A binder for this site on Pyrobaculum PaREP2a faced a mixed chemical problem. The target's strands displayed aromatic and aliphatic side chains among lysines, so covering the nonpolar surface also meant accommodating charges that prefer water.

Target sequence: MELPPGAKYKVYKTKKYTIYYLLDNVELKSEPERRIISGGHEFLYFGNTIVIRPIESSQAREAP

Starting antibody Fv: VH: QVQLVQSGAEVKKPGASVKVSCKASGYTFTEYVIHWVRQAPGQGLEWMGYIDPEIGRTKYNEKFRGKATMTSDTSASTAYMELSSLRSDDTAVYYCARPEEFFGTIAYWGQGTTVTVSS VL: DIVMTQSPSTLSASVGDRVTITCKASQDVEDYLAWYQQKPGKAPKLLISDADTLASGVPSRFSGSGSGTEFTLTISSLQPDDFATYFCQQDLFLLSTFGQGTKLEIK

This is the structural model for those sequences.
């Protein structure tokens, strides 16, 4: 799985996964093997990689 | 060395607001989320939420939605948490904390800020 | 929400004892489980990350095990410095919950 050119993200690793936490909305070219929605985020699994994508596009602070 | 230094203890009356600060040093402030965790007297730890200071993105434990507001000032390397409409059951120690990675296991804790709400 | 339940709530033990504290998750949290030690008036201290990975500077008498829904923290030979309260924490899917804590007291 490859992210589009110019995608903004932070990357880190856990024991099992390399995780890409997306800072903006991007379209992905591949279909994930597994998709989980939790806490306003998508968790998209591609082998040993997880892409975390926010569901809501607003970057504004979440209202209390 | 990674350090999180919080503002001092606060005593407030019901209905007031309080803003706790958490000044970070020893690392690049925008590279990690900041979590907030509370501990009422004699009780356990309760996760309140986090802020990503690079983009201002927050996530709250739903229990604290409408009670807590998390912000940050990247030029001051400081995270803030404001509690509104204080009640006596908001009395607690409030911690800021940083994970080992951008997000993940919390490893570095502030010293805690005691907020006491009494009439 | 994922509920983390610790047992026992209080444990009395003597120096030199082997102690085990259990944490159960209401849902499969994989290995996204951490253990913390907290002494009165102090912030928590990370002991174990990812269920079984010892944090830097933590004595090897501490160990963690488990995955999925059941996890244990073990202290192989209890020392005076180990009398404290212990918390587990899950953080699957960027949402976190702590167990209610286990107070480890001197017998």
């Amino acid at each position: 799985m490859e992210l589009p050119p110019g995608a903004k993200y932070k990357v880190y690793k856990t024991k099992k996964y390399t995780i890409y936490y997306l800072l903006d909305n991007v379209e992905l070219k591949s279909e994930p093997e597994r998709r989980i929605i939790s806490g306003g985020h998508e968790f998209l699994y591609f082998g040993n990689t997880i892409v975390i994508r926010p569901i809501e596009s607003s970057q504004a602070r979440e209202a209390p | 060395q990674v350090q999180l230094v919080q503002s001092g203890a606060e005593v407030k009356k019901p209905g007031a607001s309080v803003k706790v600060s958490c000044k970070a040093s020893g690392y690049t402030f925008t590279e990690y989320v900041i979590h907030w965790v509370r501990q009422a007297p004699g009780q356990g730890l309760e996760w309140m939420g986090y802020i990503d200071p690079e983009i201002g993105r927050t996530k709250y434990n739903e229990k604290f939605r409408g009670k807590a507001t998390m912000t940050s000032d990247t030029s001051a390397s400081t995270a803030y948490m404001e509690l509104s409409s204080l009640r006596s059951d908001d009395t607690a120690v409030y911690y800021c904390a940083r994970p080992e990675e951008f997000f993940g296991t919390i490893a570095y804790w502030g010293q805690g800020t005691t907020v006491t709400v009494s009439s | 929400d994922i509920v983390m339940t610790q047992s026992p709530s209080t444990l009395s033990a003597s120096v030199g004892d082997r102690v085990t504290i259990t944490c159960k998750a209401s849902q499969d949290v994989e290995d996204y489980l951490a253990w913390y030690q907290q002494k009165p008036g102090k912030a928590p201290k990370l002991l174990i990350s990812d269920a079984d990975t010892l944090a830097s500077g933590v004595p090897s008498r501490f160990s963690g095990s488990g995955s999925g829904t059941e996890f244990t923290l073990t202290i192989s030979s209890l020392q005076p410095d180990d009398f404290a309260t212990y918390f587990c924490q899950q953080d699957l899917f960027l949402l976190s919950t702590f167990g209610q804590g286990t107070k480890l007291e001197i017998k």

All structures and outcomes here were computed, and none came from an experiment. Each design was built on and compared with the reference, the best design up to that point, and its changes were carried forward only where stated. Numbering is sequential along each chain and follows no antibody scheme.

## Design 1: light-chain 93

With valine in place of light-chain Phe93, predicted binding fell far below the reference's. The CDR-L3 ring had rested against target Ile36, Ser38 and Phe43, whereas the variant could not be placed reliably. Valine was probably too short to cover this patch.

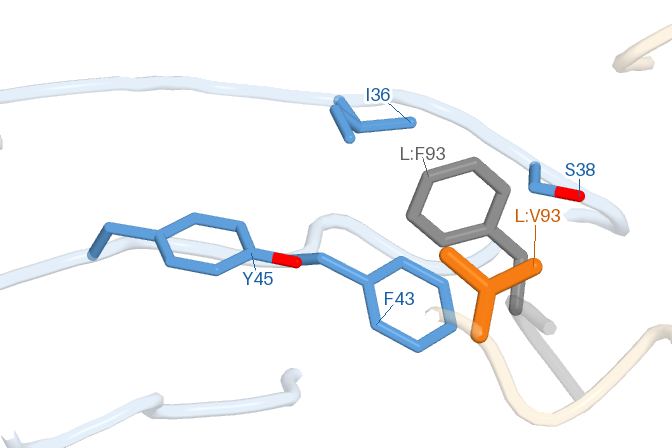
Valine (orange) in place of light-chain Phe93 (gray), near target Ile36, Ser38 and Phe43 (blue). In every panel, a dashed line is a polar contact in that particular model; a bond that most other predictions lack is treated as absent in the text.

## Design 2: light-chain 93

The modeled complex suggested that leucine in place of light-chain Phe93 left binding about the same. Leucine kept the contacts with target Ile36, Ser38 and Phe43, implying that nonpolar reach mattered more than aromaticity.

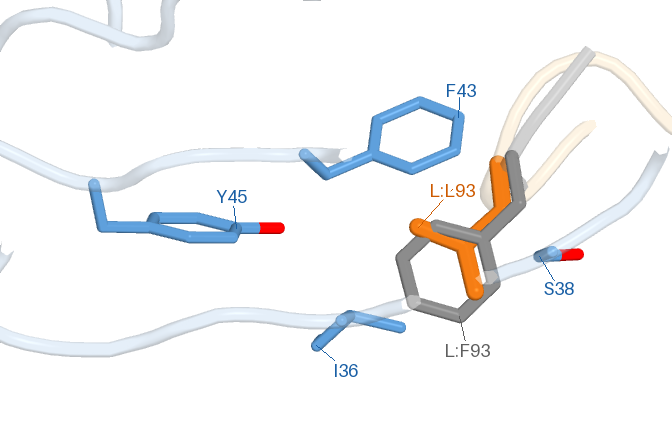
Leucine in place of light-chain Phe93, near target Ile36, Ser38 and Phe43.

## Design 3: heavy-chain 56

Glutamate in place of heavy-chain Gly56 left predicted binding essentially as it was. The CDR-H2 glycine had only grazed target Arg61, and glutamate found no lasting partner. Light-chain Asp31 and Asp50 lost polar contacts with target Lys15 at no evident cost.

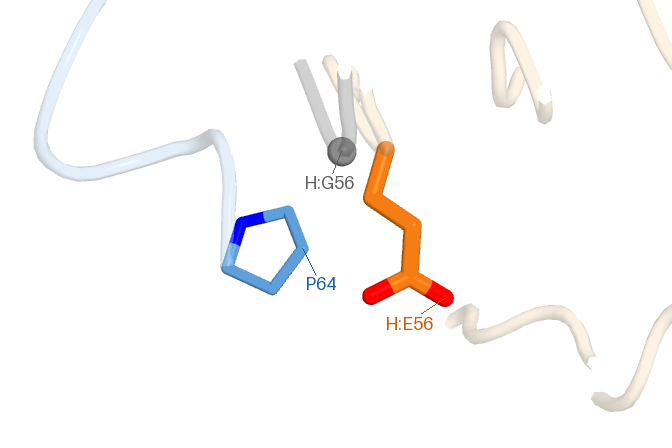
Glutamate in place of heavy-chain Gly56, with target Pro64.

## Design 4: heavy-chain 57, light-chain 30

The design with tyrosine in place of both heavy-chain Arg57 and light-chain Glu30 greatly underperformed the reference in predicted binding. The arginine had hydrogen-bonded to target Tyr21 and the backbone of Leu22 and Leu23, while the glutamate had paired with target Arg34. No dependable complex emerged, and the changes' effects could not be separated.

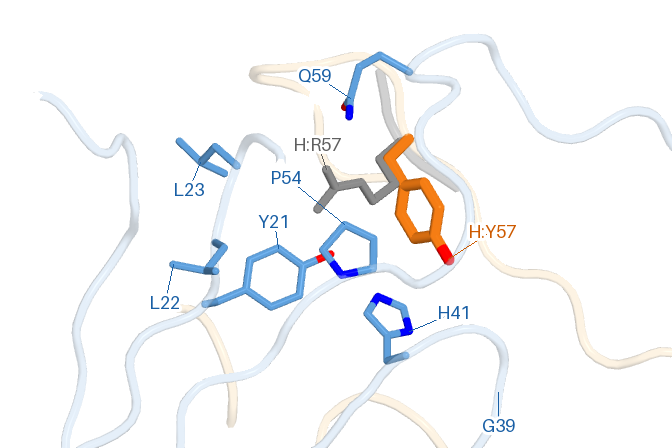
Tyrosine in place of heavy-chain Arg57, overlaid on the reference pose near target Tyr21, Leu22 and Leu23.

## Design 5: heavy-chain 59, light-chain 32 and 93

Modeling suggested that arginine in place of heavy-chain Lys59, valine in place of light-chain Tyr32 and tryptophan in place of light-chain Phe93 together hardly altered binding. Arginine added a hydrogen bond to target Ser38, and tryptophan covered target Ile36 and Phe43 while bonding to Tyr45. Valine nearly lost contact with target Thr14, so gains and losses may have canceled.

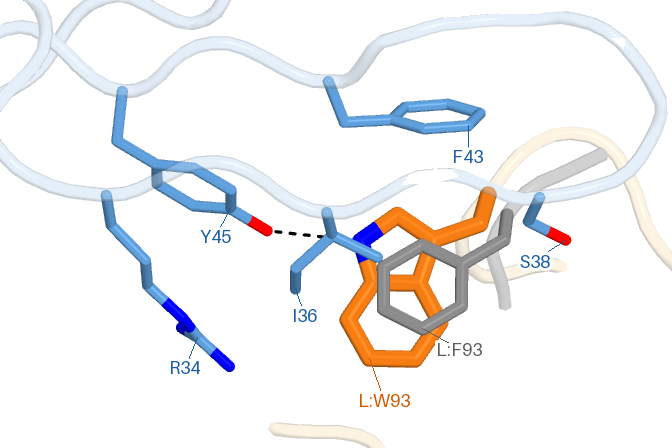
Tryptophan in place of light-chain Phe93, near target Ile36, Phe43 and Tyr45.

## Design 6: heavy-chain 30 and 103, light-chain 32

Serine in place of heavy-chain Thr30, tyrosine in place of heavy-chain Phe103 and phenylalanine in place of light-chain Tyr32 strengthened predicted binding, and this design became the reference. The heavy-chain positions kept their contacts with target Lys10 and Tyr12. The light-chain ring, now lacking its hydroxyl, moved from target Thr14 to Tyr17, and light-chain Glu30 gained hydrogen bonds to target Tyr17 and Tyr45. CDR-L1 may have fitted better, although no change was tested alone.

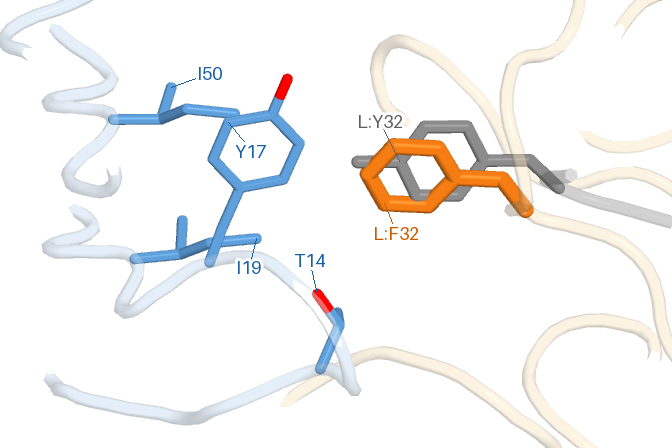
Phenylalanine in place of light-chain Tyr32, near target Thr14, Tyr17 and Ile19.

## Design 7: heavy-chain 55, light-chain 50 and 93

With threonine in place of heavy-chain Ile55, alanine in place of light-chain Asp50 and methionine in place of light-chain Phe93, predicted binding trailed the reference by far. The isoleucine had merely brushed target Leu23, but the aspartate had held target Lys15 and the phenylalanine had covered the patch around target Phe43. The new complex was too uncertain to show which loss mattered.

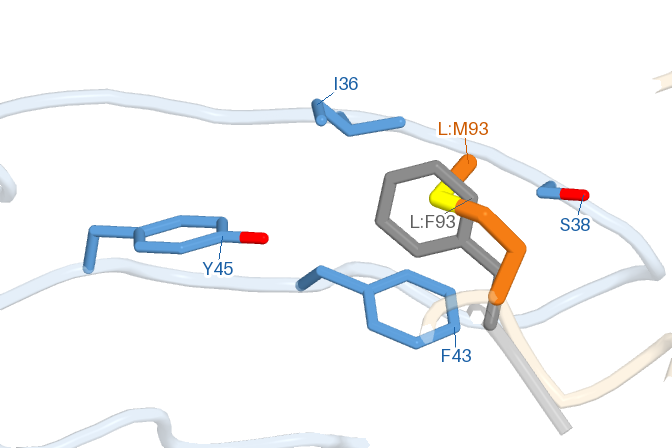
Methionine in place of light-chain Phe93, near target Ile36, Ser38 and Phe43.

## Design 8: heavy-chain 31, light-chain 53 and 94

The model indicated looser binding with aspartate in place of heavy-chain Glu31, tyrosine in place of light-chain Thr53 and tryptophan in place of light-chain Leu94. Aspartate lost a marginal contact with target Lys10, and tyrosine settled against target Lys15. Leucine had nestled among target Tyr21, His41, Phe43 and Ile52, whereas tryptophan met Ile52 and Pro64. Its larger ring perhaps fitted that hollow poorly, though the other changes could have contributed.

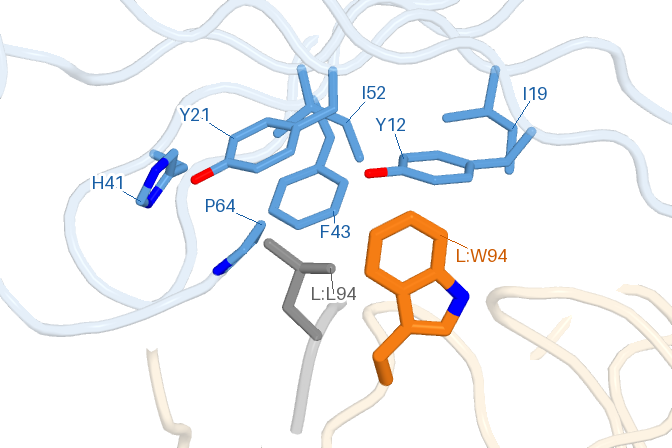
Tryptophan in place of light-chain Leu94, with target Tyr21, Phe43, Ile52 and Pro64.

## Design 9: heavy-chain 102, light-chain 32

Methionine in place of heavy-chain Phe102 and tryptophan in place of light-chain Phe32 greatly weakened predicted binding. Methionine still lay against target Lys10 and Tyr12 but missed Tyr21, while tryptophan kept target Tyr17 and added Ile19. Either the missing CDR-H3 ring or the extra CDR-L1 bulk could have been responsible.

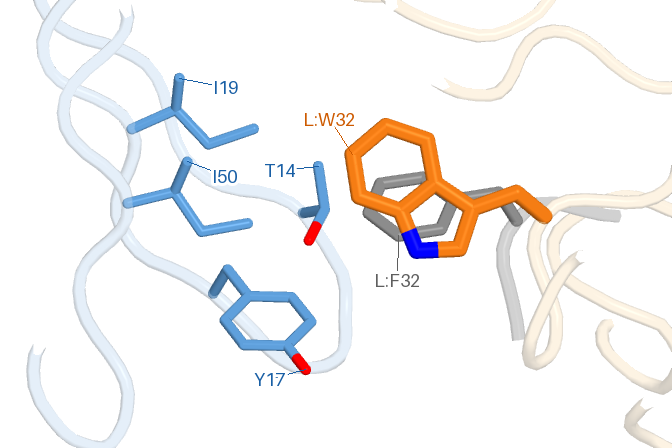
Tryptophan in place of light-chain Phe32, near target Tyr17 and Ile19.

## Design 10: heavy-chain 57 and 102

The design with tyrosine in place of heavy-chain Arg57 and glutamate in place of heavy-chain Phe102 fell far short of the reference in predicted binding. Both original residues had engaged target Tyr21, and the variant had no reliable placement. Losing arginine's hydrogen bonds and putting a charge against aromatic surface were both plausible costs.

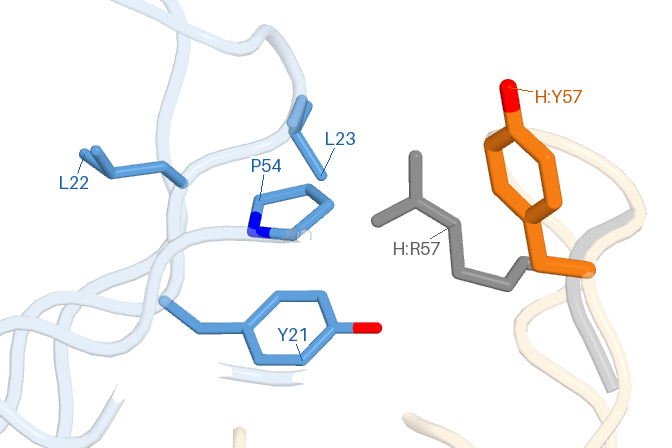
Tyrosine in place of heavy-chain Arg57, overlaid on the reference pose near target Tyr21, Leu23 and Pro54.

## Design 11: heavy-chain 59, light-chain 30 and 93

The modeled complex pointed to much looser binding with asparagine in place of heavy-chain Lys59, valine in place of light-chain Glu30 and tryptophan in place of light-chain Phe93. Asparagine let go of target Gly39, and valine could not retain the hydrogen bonds to target Tyr17 and Tyr45. The antibody shifted, taking tryptophan from target Ile36 toward Ile19 and Ile52 and costing CDR-H3 some packing. Since design 5 tolerated this tryptophan, its effect probably depended on the accompanying residues.

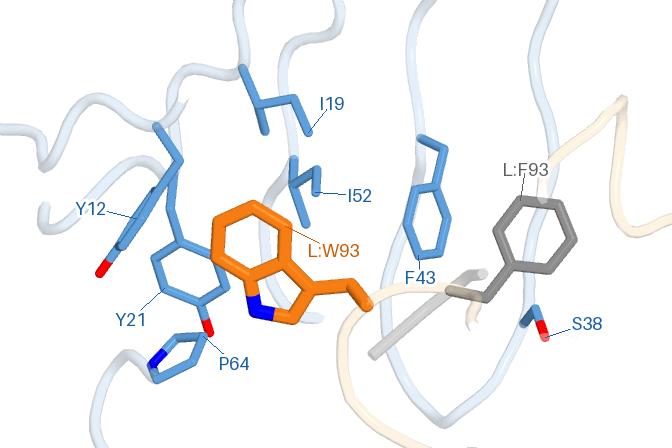
Tryptophan in place of light-chain Phe93, near target Ile19, Phe43 and Ile52.

## Design 12: heavy-chain 52

Leucine in place of heavy-chain Asp52 strengthened predicted binding and was carried forward. This CDR-H2 position exchanged a salt bridge to target Lys10 for packing against target Tyr21. An exposed ion pair often yields little because both partners must shed water, so burying nonpolar surface was plausibly worth more.

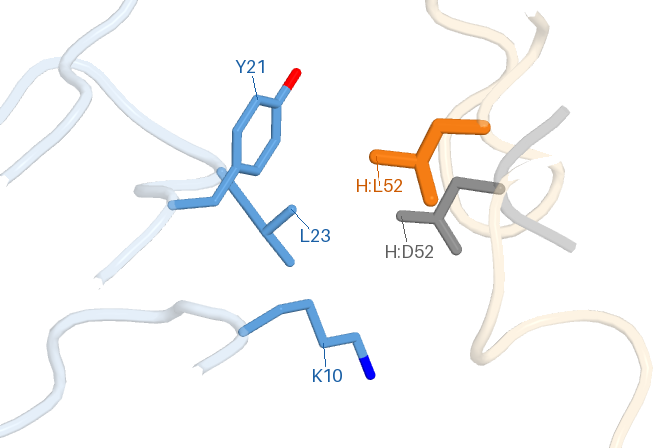
Leucine in place of heavy-chain Asp52, near target Lys10, Tyr21 and Leu23.

## Design 13: heavy-chain 103 and 105

With phenylalanine in place of heavy-chain Tyr103 and serine in place of heavy-chain Thr105, the design outperformed the reference in predicted binding and replaced it. Either ring lay against target Tyr12, and neither threonine nor serine steadily touched the target. Light-chain Glu30 lost its hydrogen bond to target Tyr45. These contacts did not explain the gain.

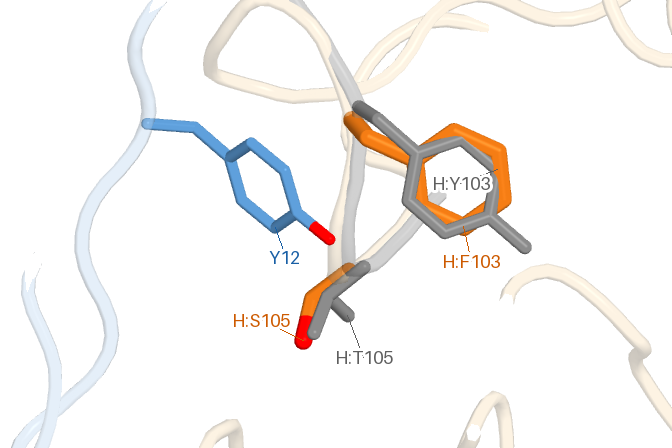
Phenylalanine and serine in place of heavy-chain Tyr103 and Thr105, with target Tyr12.

## Design 14: heavy-chain 57

Modeling suggested that valine in place of heavy-chain Arg57 loosened binding sharply. Arginine had hydrogen-bonded to target Tyr21 and the Leu23 backbone, whereas valine scarcely reached Tyr21. This isolated change implied a need for arginine's length and hydrogen-bond donors, consistent with designs 4 and 10.

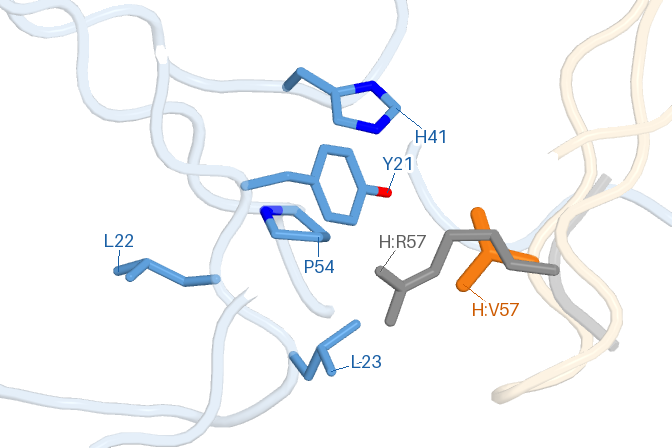
Valine in place of heavy-chain Arg57, near target Tyr21 and Leu23.

## Design 15: heavy-chain 30, light-chain 50 and 52

Threonine in place of heavy-chain Ser30, alanine in place of light-chain Asp50 and tyrosine in place of light-chain Asp52 weakened predicted binding. Threonine, like serine, only skimmed target Lys10. Alanine gave up contact with target Thr14 and Lys15, while tyrosine replaced a salt bridge to that lysine with a hydrogen bond and packing. Removing negative charge from CDR-L2 was a likely, though untested, cause.

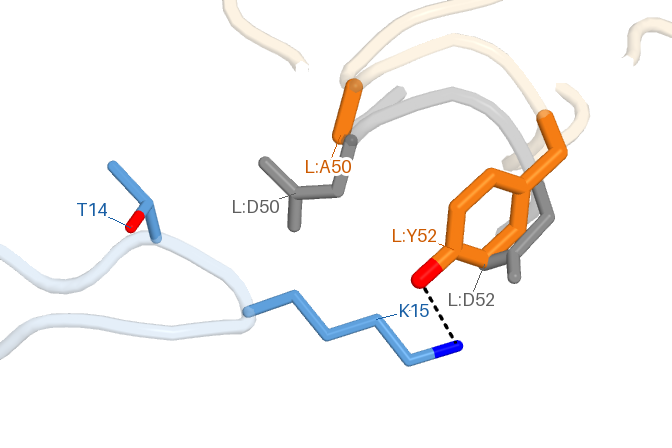
Alanine and tyrosine in place of light-chain Asp50 and Asp52, near target Thr14 and Lys15.

## Design 16: light-chain 30

With serine in place of light-chain Glu30, predicted binding roughly paralleled the reference's. Serine lost the salt bridge to target Arg34 and most contact with Tyr17. Light-chain Asp31 may have compensated through new hydrogen bonds to target Thr14 and the backbone of Lys15 and Lys16.

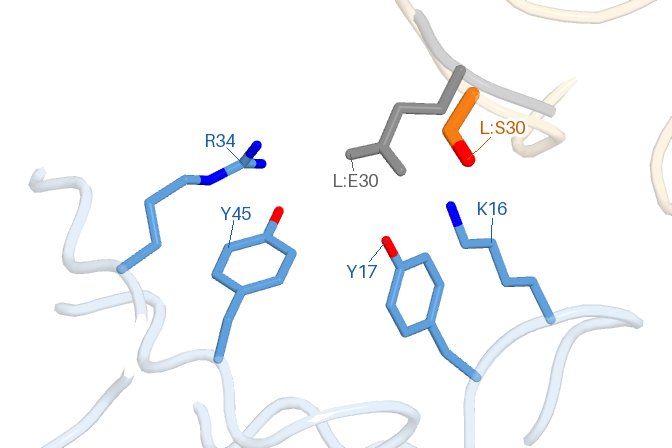
Serine in place of light-chain Glu30, with target Lys16, Tyr17 and Arg34.

## Design 17: heavy-chain 101, light-chain 32

The model indicated much looser binding with tryptophan in place of heavy-chain Glu101 and isoleucine in place of light-chain Phe32. Glutamate had leaned on target Tyr12 and bonded to the Lys13 backbone, while phenylalanine had spanned target Thr14, Tyr17 and Ile19. Both replacements made only glancing contact, so either could have caused the drop.

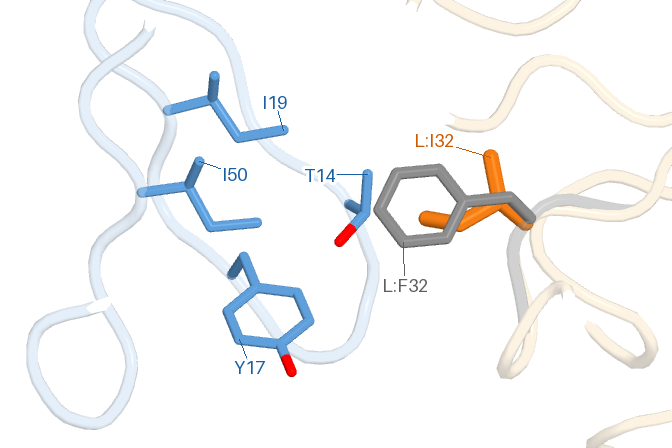
Isoleucine in place of light-chain Phe32, near target Thr14, Tyr17 and Ile19.

## What the predictions favored

Design 13 was the best overall, with predicted binding far above the start's. It differed from the start in having heavy-chain Ser30, Leu52 and Ser105 and light-chain Phe32.

Final sequence: VH: QVQLVQSGAEVKKPGASVKVSCKASGYTFSEYVIHWVRQAPGQGLEWMGYILPEIGRTKYNEKFRGKATMTSDTSASTAYMELSSLRSDDTAVYYCARPEEFFGSIAYWGQGTTVTVSS VL: DIVMTQSPSTLSASVGDRVTITCKASQDVEDFLAWYQQKPGKAPKLLISDADTLASGVPSRFSGSGSGTEFTLTISSLQPDDFATYFCQQDLFLLSTFGQGTKLEIK

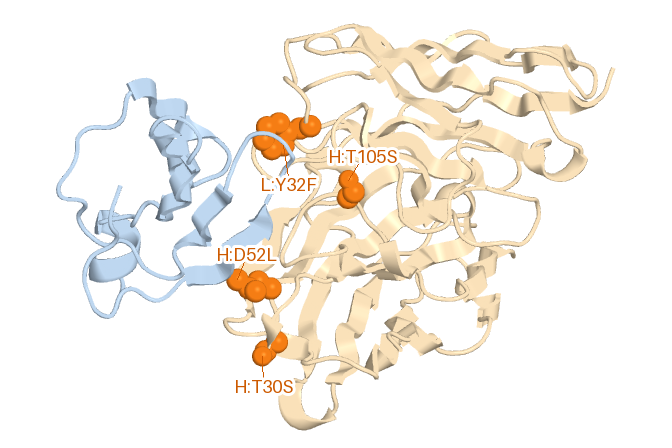
The final complex, with the target pale blue, the binder pale orange and side chains that differ from the start as orange spheres.

The predictions favored well-fitted nonpolar side chains over the target's strands: aromatic rings at heavy-chain 102 and 103 against target Tyr12, and leucines at heavy-chain 52 and light-chain 94 around target Tyr21. Light-chain 93 needed the reach of phenylalanine or leucine toward target Ile36 and Phe43, and phenylalanine suited light-chain 32 beside target Tyr17.

Among polar residues, they favored heavy-chain Arg57 and Glu101 bonding to the target backbone, and acidic side chains at light-chain 50 and 52 beside target Lys15. Heavy-chain 56 tolerated glutamate, and light-chain 30 tolerated serine.

The clearest choice to avoid was a short side chain such as valine at heavy-chain 57 or light-chain 93. Less certainly, because the changes came in groups, the predictions also disfavored removing the heavy-chain 102 ring, enlarging light-chain 94 or stripping CDR-L2 of these acids.